Student: The target is CEBPZ opposite strand, from Percomorphaceae.

Target sequence: MPPARQILRGVMVLELLGVFGAYTLFHKMNQSQDFRNTMNRKFPSILEAFYQSNEWAGVYGMRERDQRAWSDRQD

Starting binder sequence: SEEEIKEIAEGLRAALKTFKAIIEILSRMNRRLARKGPPPGSSEVRSLKAFIFFLKLLLEIEKEILEELVENPELREIIREIYEEVLQ

Computed backbone of the complex, before any changes:
């Protein structure tokens, strides 16, 4: 049986790395509409979480601006 | 096997408790920032609040993915119960 403390430390390290990864992703989505376009294609559930989290925090309008911009560029 | 299910459940519970602790730390920081910052609606307070919500939503996505990928109905229900127990 592997030691529970070693497994717990590994899980804690992975979760901390996951939080930093989520922050980087959040930051990139916040700064770049092109990145959000890529996310809309590859991971739409994550982009929806980004929009919803901003709207819950009182930041509105980004979803609508993206949809308008992407419709205008569609060829 | 029963022992394999128990080990998976223990690992998930530990991971979610760690993630919840991080969310609680960030929430406390956000409340302190909101009290001490000159403008209560500053972009820093809103950005941290949005990020905290984002983390919570990512956990819901993780739960849905795990429930879909796990074929064993007993393990699927245990996973659902752990998420609800730890994060609610």
């Amino acid at each position: 049986m592997p030691p529970a403390r070693q497994i717990l430390r590994g899980v804690m390290v992975l979760e901390l790395l996951g939080v930093f990864g989520a922050y980087t992703l959040f930051h990139k989505m916040n700064q770049s509409q092109d990145f959000r376009n890529t996310m809309n294609r590859k991971f739409p559930s994550i982009l929806e979480a980004f929009y919803q989290s901003n709207e819950w925090a009182g930041v509105y309008g980004m979803r609508e601006r993206d949809q308008r911009a992407w419709s205008d560029r569609q060829d | 096997s029963e022992e394999e299910i128990k080990e998976i459940a223990e690992g998930l519970r530990a991971a979610l408790k760690t993630f919840k602790a991080i969310i609680e730390i960030l929430s406390r920081m956000n409340r302190r920032l909101a009290r001490k910052g000159p403008p209560p609606g500053s972009s820093e307070v809103r950005s941290l609040k949005a990020f905290i919500f984002f983390l919570k939503l990512l956990l819901e996505i993780e739960k849905e993915i795990l429930e879909e990928l796990v074929e064993n109905p007993e393990l699927r229900e245990i996973i659902r119960e752990i998420y609800e127990e730890v994060l609610q």

All structures and binding outcomes here are computed predictions, not measurements.

Can the Ala15Val + Phe54Ile variant out-bind the starting design?

Tutor: No, it is predicted to fall far short. In the starting binder, Ala15 on helix 1 rests against the target's Glu15, while Phe54 on helix 2 lies among the target's Ala22, Phe26, Met29, Ile46, Ala49 and Phe50. The variant cannot be placed reliably on the target, so its contacts are unknown. Isoleucine may fill that hydrophobic patch less well than a ring, and valine may crowd a spot suited to alanine, but neither can be blamed separately. The starting design stays.

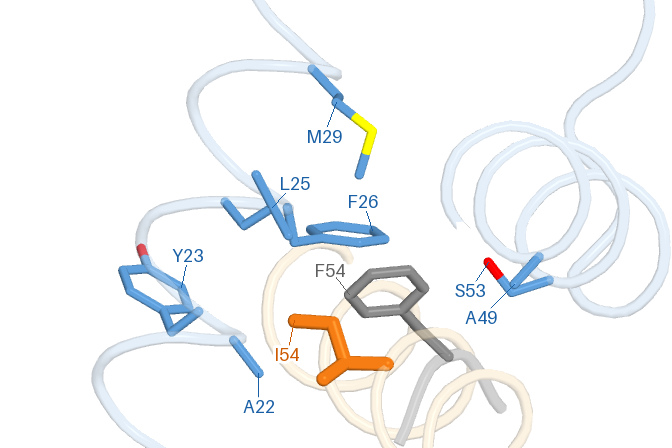
Phe54Ile is laid onto the starting pose near target residues including Phe26, Met29 and Ala49, with the old side chain gray, the new one orange and the target's residues blue. Each close-up shows one of several predicted models, with close polar atoms joined by dashes; only those that persist from model to model count as bonds in the text.

Student: What would you expect if Phe19Arg were applied to the binder?

Tutor: Expect much stronger binding, probably. Phe19, on helix 1, makes a nonpolar contact with the target's Val19. Arginine instead lies along the target's Glu15 and forms a salt bridge with it, and the binder's Phe51 picks up the contact with Val19. The likely benefit is that the binder gains a charge pair while that valine stays covered. This becomes the best design so far.

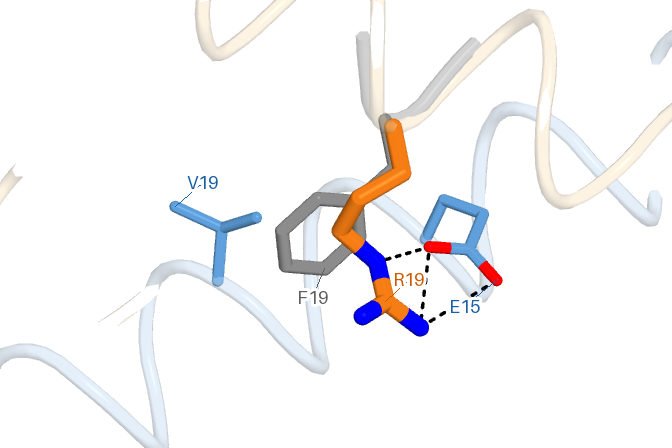
Phe19Arg is shown with the target's Glu15 and Val19.

Student: How should Lys17Glu + Ser47Lys rank against the best design so far?

Tutor: About level in predicted binding. Binder position 17, on helix 1, has no lasting target contact with either charge. On helix 2, Ser47 grazes the target's Phe26, and lysine only adds a brush with its Asn30. Such marginal contacts seem to count for little, and neither replacement is kept.

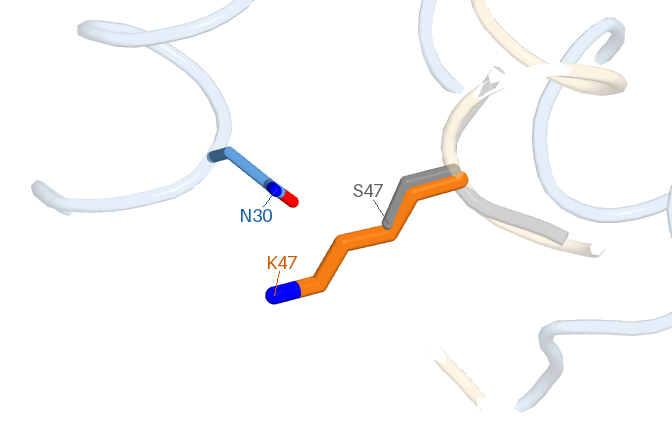
Ser47Lys is shown with the target's Asn30.

Student: Tell me whether Phe53Glu leaves binding better or worse.

Tutor: Worse, by prediction. The binder's Phe53, on helix 2, lies against the target's Ser53, Trp56 and Ala57. Glutamate still reaches Ser53 and Trp56 but loses Ala57. A charged group is costly to shield from water, so it probably suits this largely nonpolar surface less well. Phe53 stays.

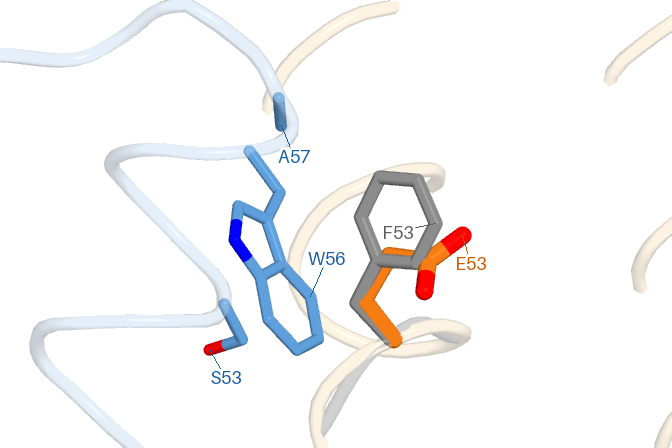
Phe53Glu is shown with the target's Ser53, Trp56 and Ala57.

Student: What does Ala14Leu do to the binder's affinity?

Tutor: Nothing meaningful; predicted affinity holds steady. Ala14, on helix 1, only skims the target's Leu8 and Val11, and the longer leucine settles against both. The chemistry matches, but added hydrophobic contact does not always bring a gain. The replacement is not carried forward.

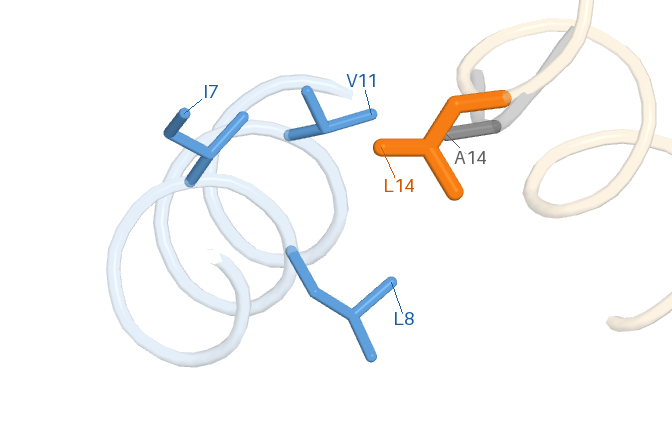
Ala14Leu is shown with the target's Ile7, Leu8 and Val11.

Student: Can Gly11Asn out-bind the best design so far?

Tutor: No, its modelled binding is weaker. Gly11, on helix 1, sits just within reach of the target's Val11. Asparagine makes glancing contact with that residue and the target's Ile7. Elsewhere, the binder's Leu57 gains contact with the target's Ser53, and its Phe51 loses the target's Val19. A polar amide may be unwelcome beside nonpolar side chains, though such light contacts leave the cause uncertain. Gly11 stays.

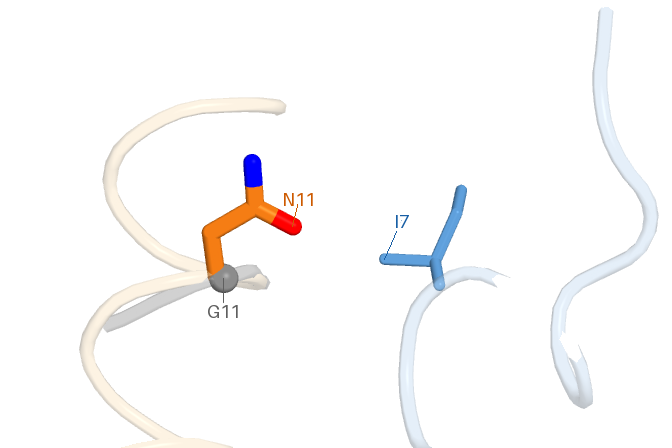
Gly11Asn is shown with the target's Ile7.

Student: What would you expect from Glu7Met + Leu48Phe?

Tutor: Expect stronger binding, probably. Neither binder position 7 on helix 1 nor 48 on helix 2 steadily touches the target, before or after, and the binder's Phe51 even loses its contact with the target's Val19. The contacts do not explain the gain, and neither replacement can take the credit alone. Both join Arg19 in the best design so far.

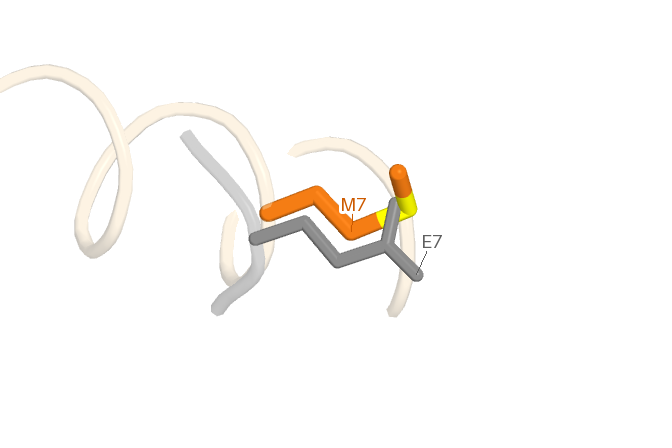
Glu7Met is shown with no target residue close enough to draw.

Student: How should Arg19Phe + Phe53Glu rank against that design?

Tutor: Far below it in predicted binding. Phenylalanine at binder position 19 touches the target's Glu15 and Val19 but cannot form the salt bridge. Glutamate at 53 again gives up the target's Ala57, and the binder's Ile22 loses contact with the target's Glu15. Both binding helices are affected, so this variant alone cannot divide the blame. Neither replacement is kept.

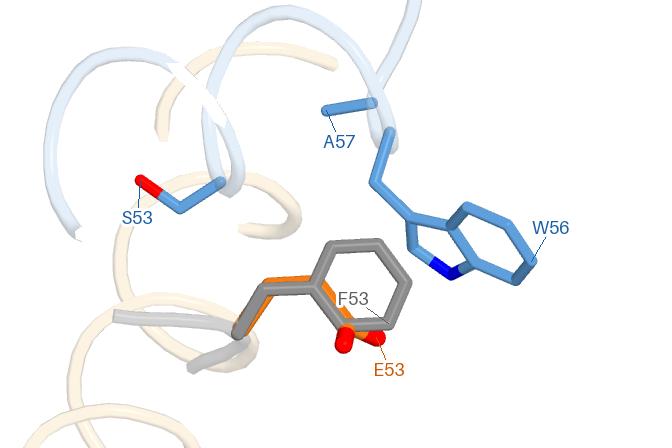
The Phe53Glu replacement of this pair is shown with the target's Ser53, Trp56 and Ala57.

Student: Tell me whether Arg19Phe alone binds better or worse than the best design so far.

Tutor: Much worse, the predictions say. The ring again meets the target's Glu15 and Val19, so the position is still in the interface, but the salt bridge is gone. Since this replacement is enough for a large loss, it supports the inference that pairing with the charge of Glu15 matters more than simply covering it. Arg19 stays.

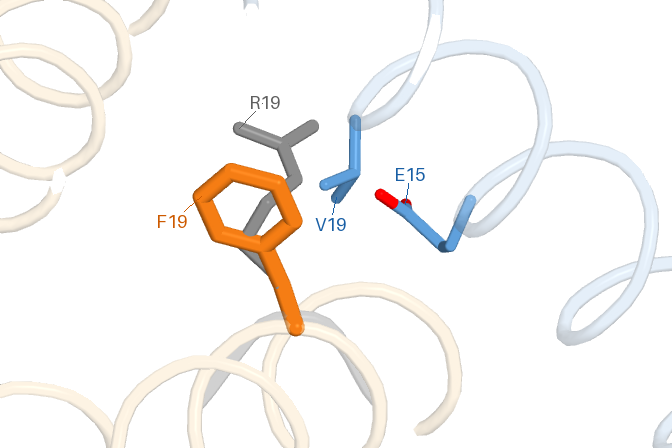
Arg19Phe is shown with the target's Glu15 and Val19.

Student: What does Arg46Ile + Ile61Leu do to affinity?

Tutor: It lowers the predicted affinity. These residues sit at opposite ends of the binding face of helix 2. The long Arg46 reaches Val59 in a target loop, whereas isoleucine only brushes the target's Ala57 and Val59. Ile61 rests against the target's Ser45 and Ile46, and leucine here keeps just Ser45. Looser contact at either end could account for the loss, and the pair is dropped.

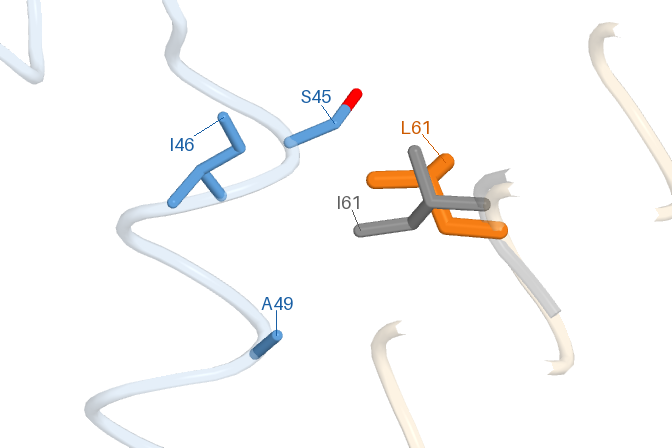
Ile61Leu is shown with the target's Ser45, Ile46 and Ala49.

Student: Can Phe53Leu out-bind the best design so far?

Tutor: No, it is predicted to tie. Leucine keeps the ring's contacts with the target's Ser53, Trp56 and Ala57, including the alanine that glutamate loses. That suggests binder position 53 is served by nonpolar bulk and need not be aromatic, even beside a tryptophan. With no gain, Phe53 stays.

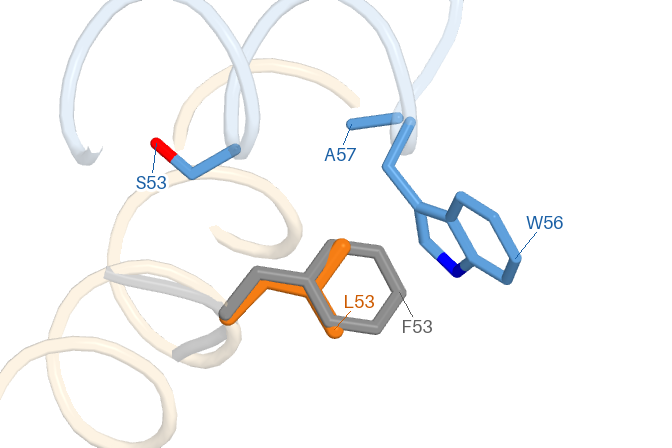
Phe53Leu is shown with the target's Ser53, Trp56 and Ala57.

Student: What would you expect if Leu59Lys were applied?

Tutor: Expect much weaker binding, likely. Neither side chain at this helix 2 position has a stable contact with the target, so the interface contacts offer no explanation. One possibility is that leucine helps hold the binder's helices together, and a charge there disturbs the fold that presents the binding face. Leu59 stays.

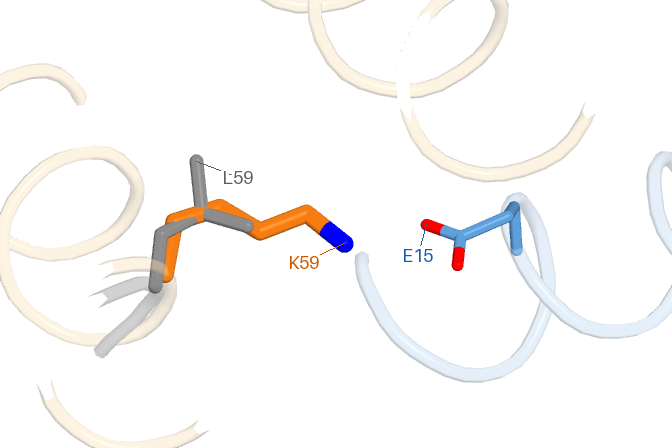
Leu59Lys is shown with the target's Glu15.

Student: How should Ala14Leu + Phe53Glu rank against the best design so far?

Tutor: Roughly level in computed binding. Leu14 lies against the target's Leu8 and Val11, where alanine only grazes Val11, and Glu53 again lacks the target's Ala57. The binder's Phe51 regains the target's Val19, while its Ala15 and Leu57 lose the target's Glu15 and Gln52, respectively. Leucine might offset a cost of glutamate, but that is uncertain: alone it brings no gain, and both single replacements belong to an earlier design. The pair is not kept.

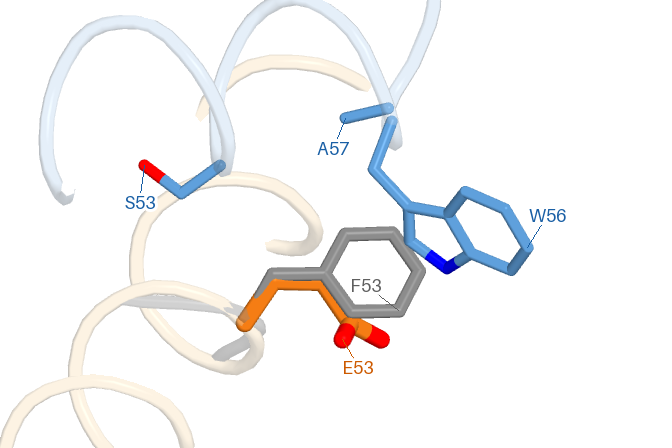
Phe53Glu, here paired with Ala14Leu, is shown with the target's Ser53, Trp56 and Ala57.

Student: Tell me whether Arg32Glu leaves binding better or worse.

Tutor: Neither; predicted binding looks about equal. This helix 1 position holds no persistent contact with the target as arginine or glutamate. Unlike the binder's Arg19, Arg32 has no partner across the interface to lose, which may be why reversing its charge is tolerated. The design is unchanged.

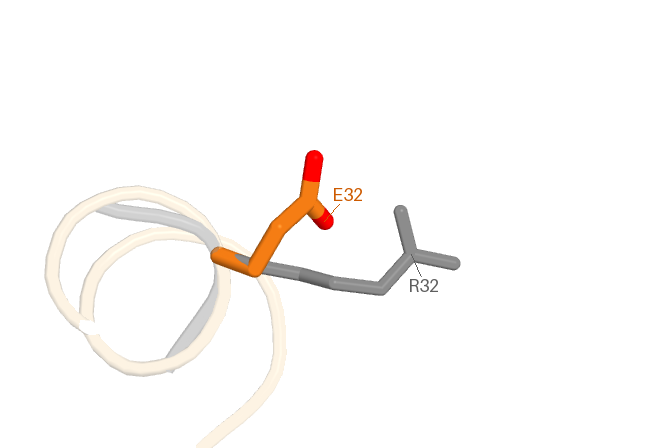
Arg32Glu is shown with no target residue near enough to draw.

Student: What does Ile61Leu + Glu84Asn do to affinity?

Tutor: Nothing meaningful; modelled affinity holds steady. This time leucine at binder position 61 keeps both of isoleucine's target partners, Ser45 and Ile46. Position 84, on helix 3, does not engage the target in either form. This hints that Arg46Ile is the costlier part of Arg46Ile + Ile61Leu, though no variant isolates it. Neither replacement is carried forward.

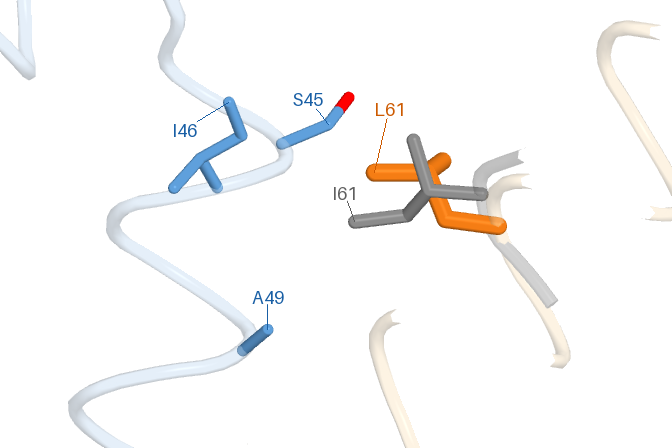
Ile61Leu, here paired with Glu84Asn, is shown with the target's Ser45, Ile46 and Ala49.

Student: Can Leu87Met out-bind the best design so far?

Tutor: No, the prediction is a tie. One nonpolar side chain replaces another near the end of helix 3, and neither makes sustained contact with the target, so there is little reason for binding to shift. Leu87 stays.

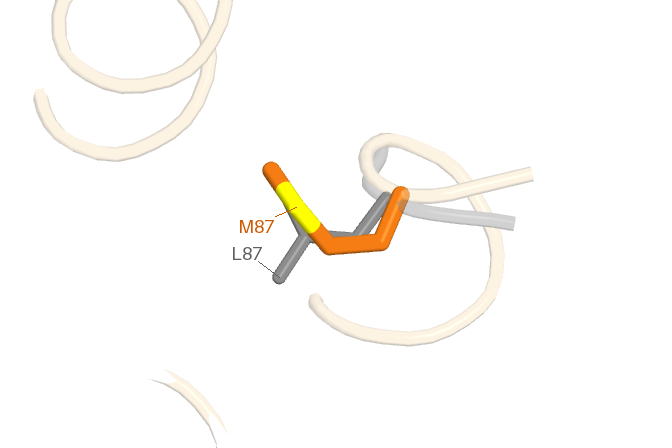
Leu87Met is shown with no target residue close enough to draw.

Student: Which design is best overall?

Tutor: The one carrying Glu7Met + Phe19Arg + Leu48Phe. It is predicted to bind far better than the starting design, and its interface is modelled with confidence.

Final binder sequence: SEEEIKMIAEGLRAALKTRKAIIEILSRMNRRLARKGPPPGSSEVRSFKAFIFFLKLLLEIEKEILEELVENPELREIIREIYEEVLQ

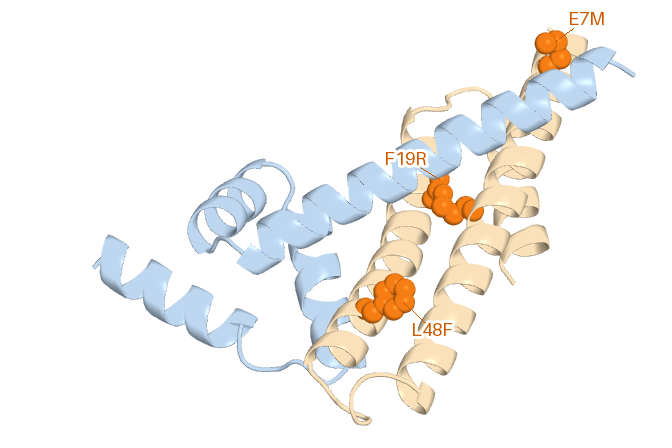
The whole final complex is shown with the target pale blue, the binder pale orange and the side chains of Glu7Met, Phe19Arg and Leu48Phe as orange spheres.

Student: What does this target want from a binder?

Tutor: The predictions favor a broad nonpolar face along the target's helices, together with a well-placed positive charge. On binder helix 1, that charge is Arg19, paired with the target's Glu15, and it has the clearest support of any replacement. Around it, the binder's Ala15, Thr18 and Ile22 together cover the target's Met12, Glu15, Leu16 and Val19.

On helix 2, the favored design has large hydrophobic side chains at the center. Phe54 sits among the target's Phe26, Met29, Ile46, Ala49 and Phe50, and Phe51 meets its Ala22, Tyr23 and Phe26. The binder's Ala50, Leu57 and Leu58 extend that face, although they and Phe51 are never varied. Position 53 accepts phenylalanine or leucine beside the target's Trp56, and position 61 appears to accept isoleucine or leucine. At the edge, the binder's long Arg46 and Lys49 reach the target's Val59 and Ala57.

The predictions argue against removing Arg19, putting asparagine at binder position 11 or putting glutamate alone at 53, and against the pairs Ala15Val + Phe54Ile and Arg46Ile + Ile61Leu. They also favor keeping Leu59 over lysine and keeping Met7 with Phe48, so a binder residue outside the contact surface is not necessarily free to change.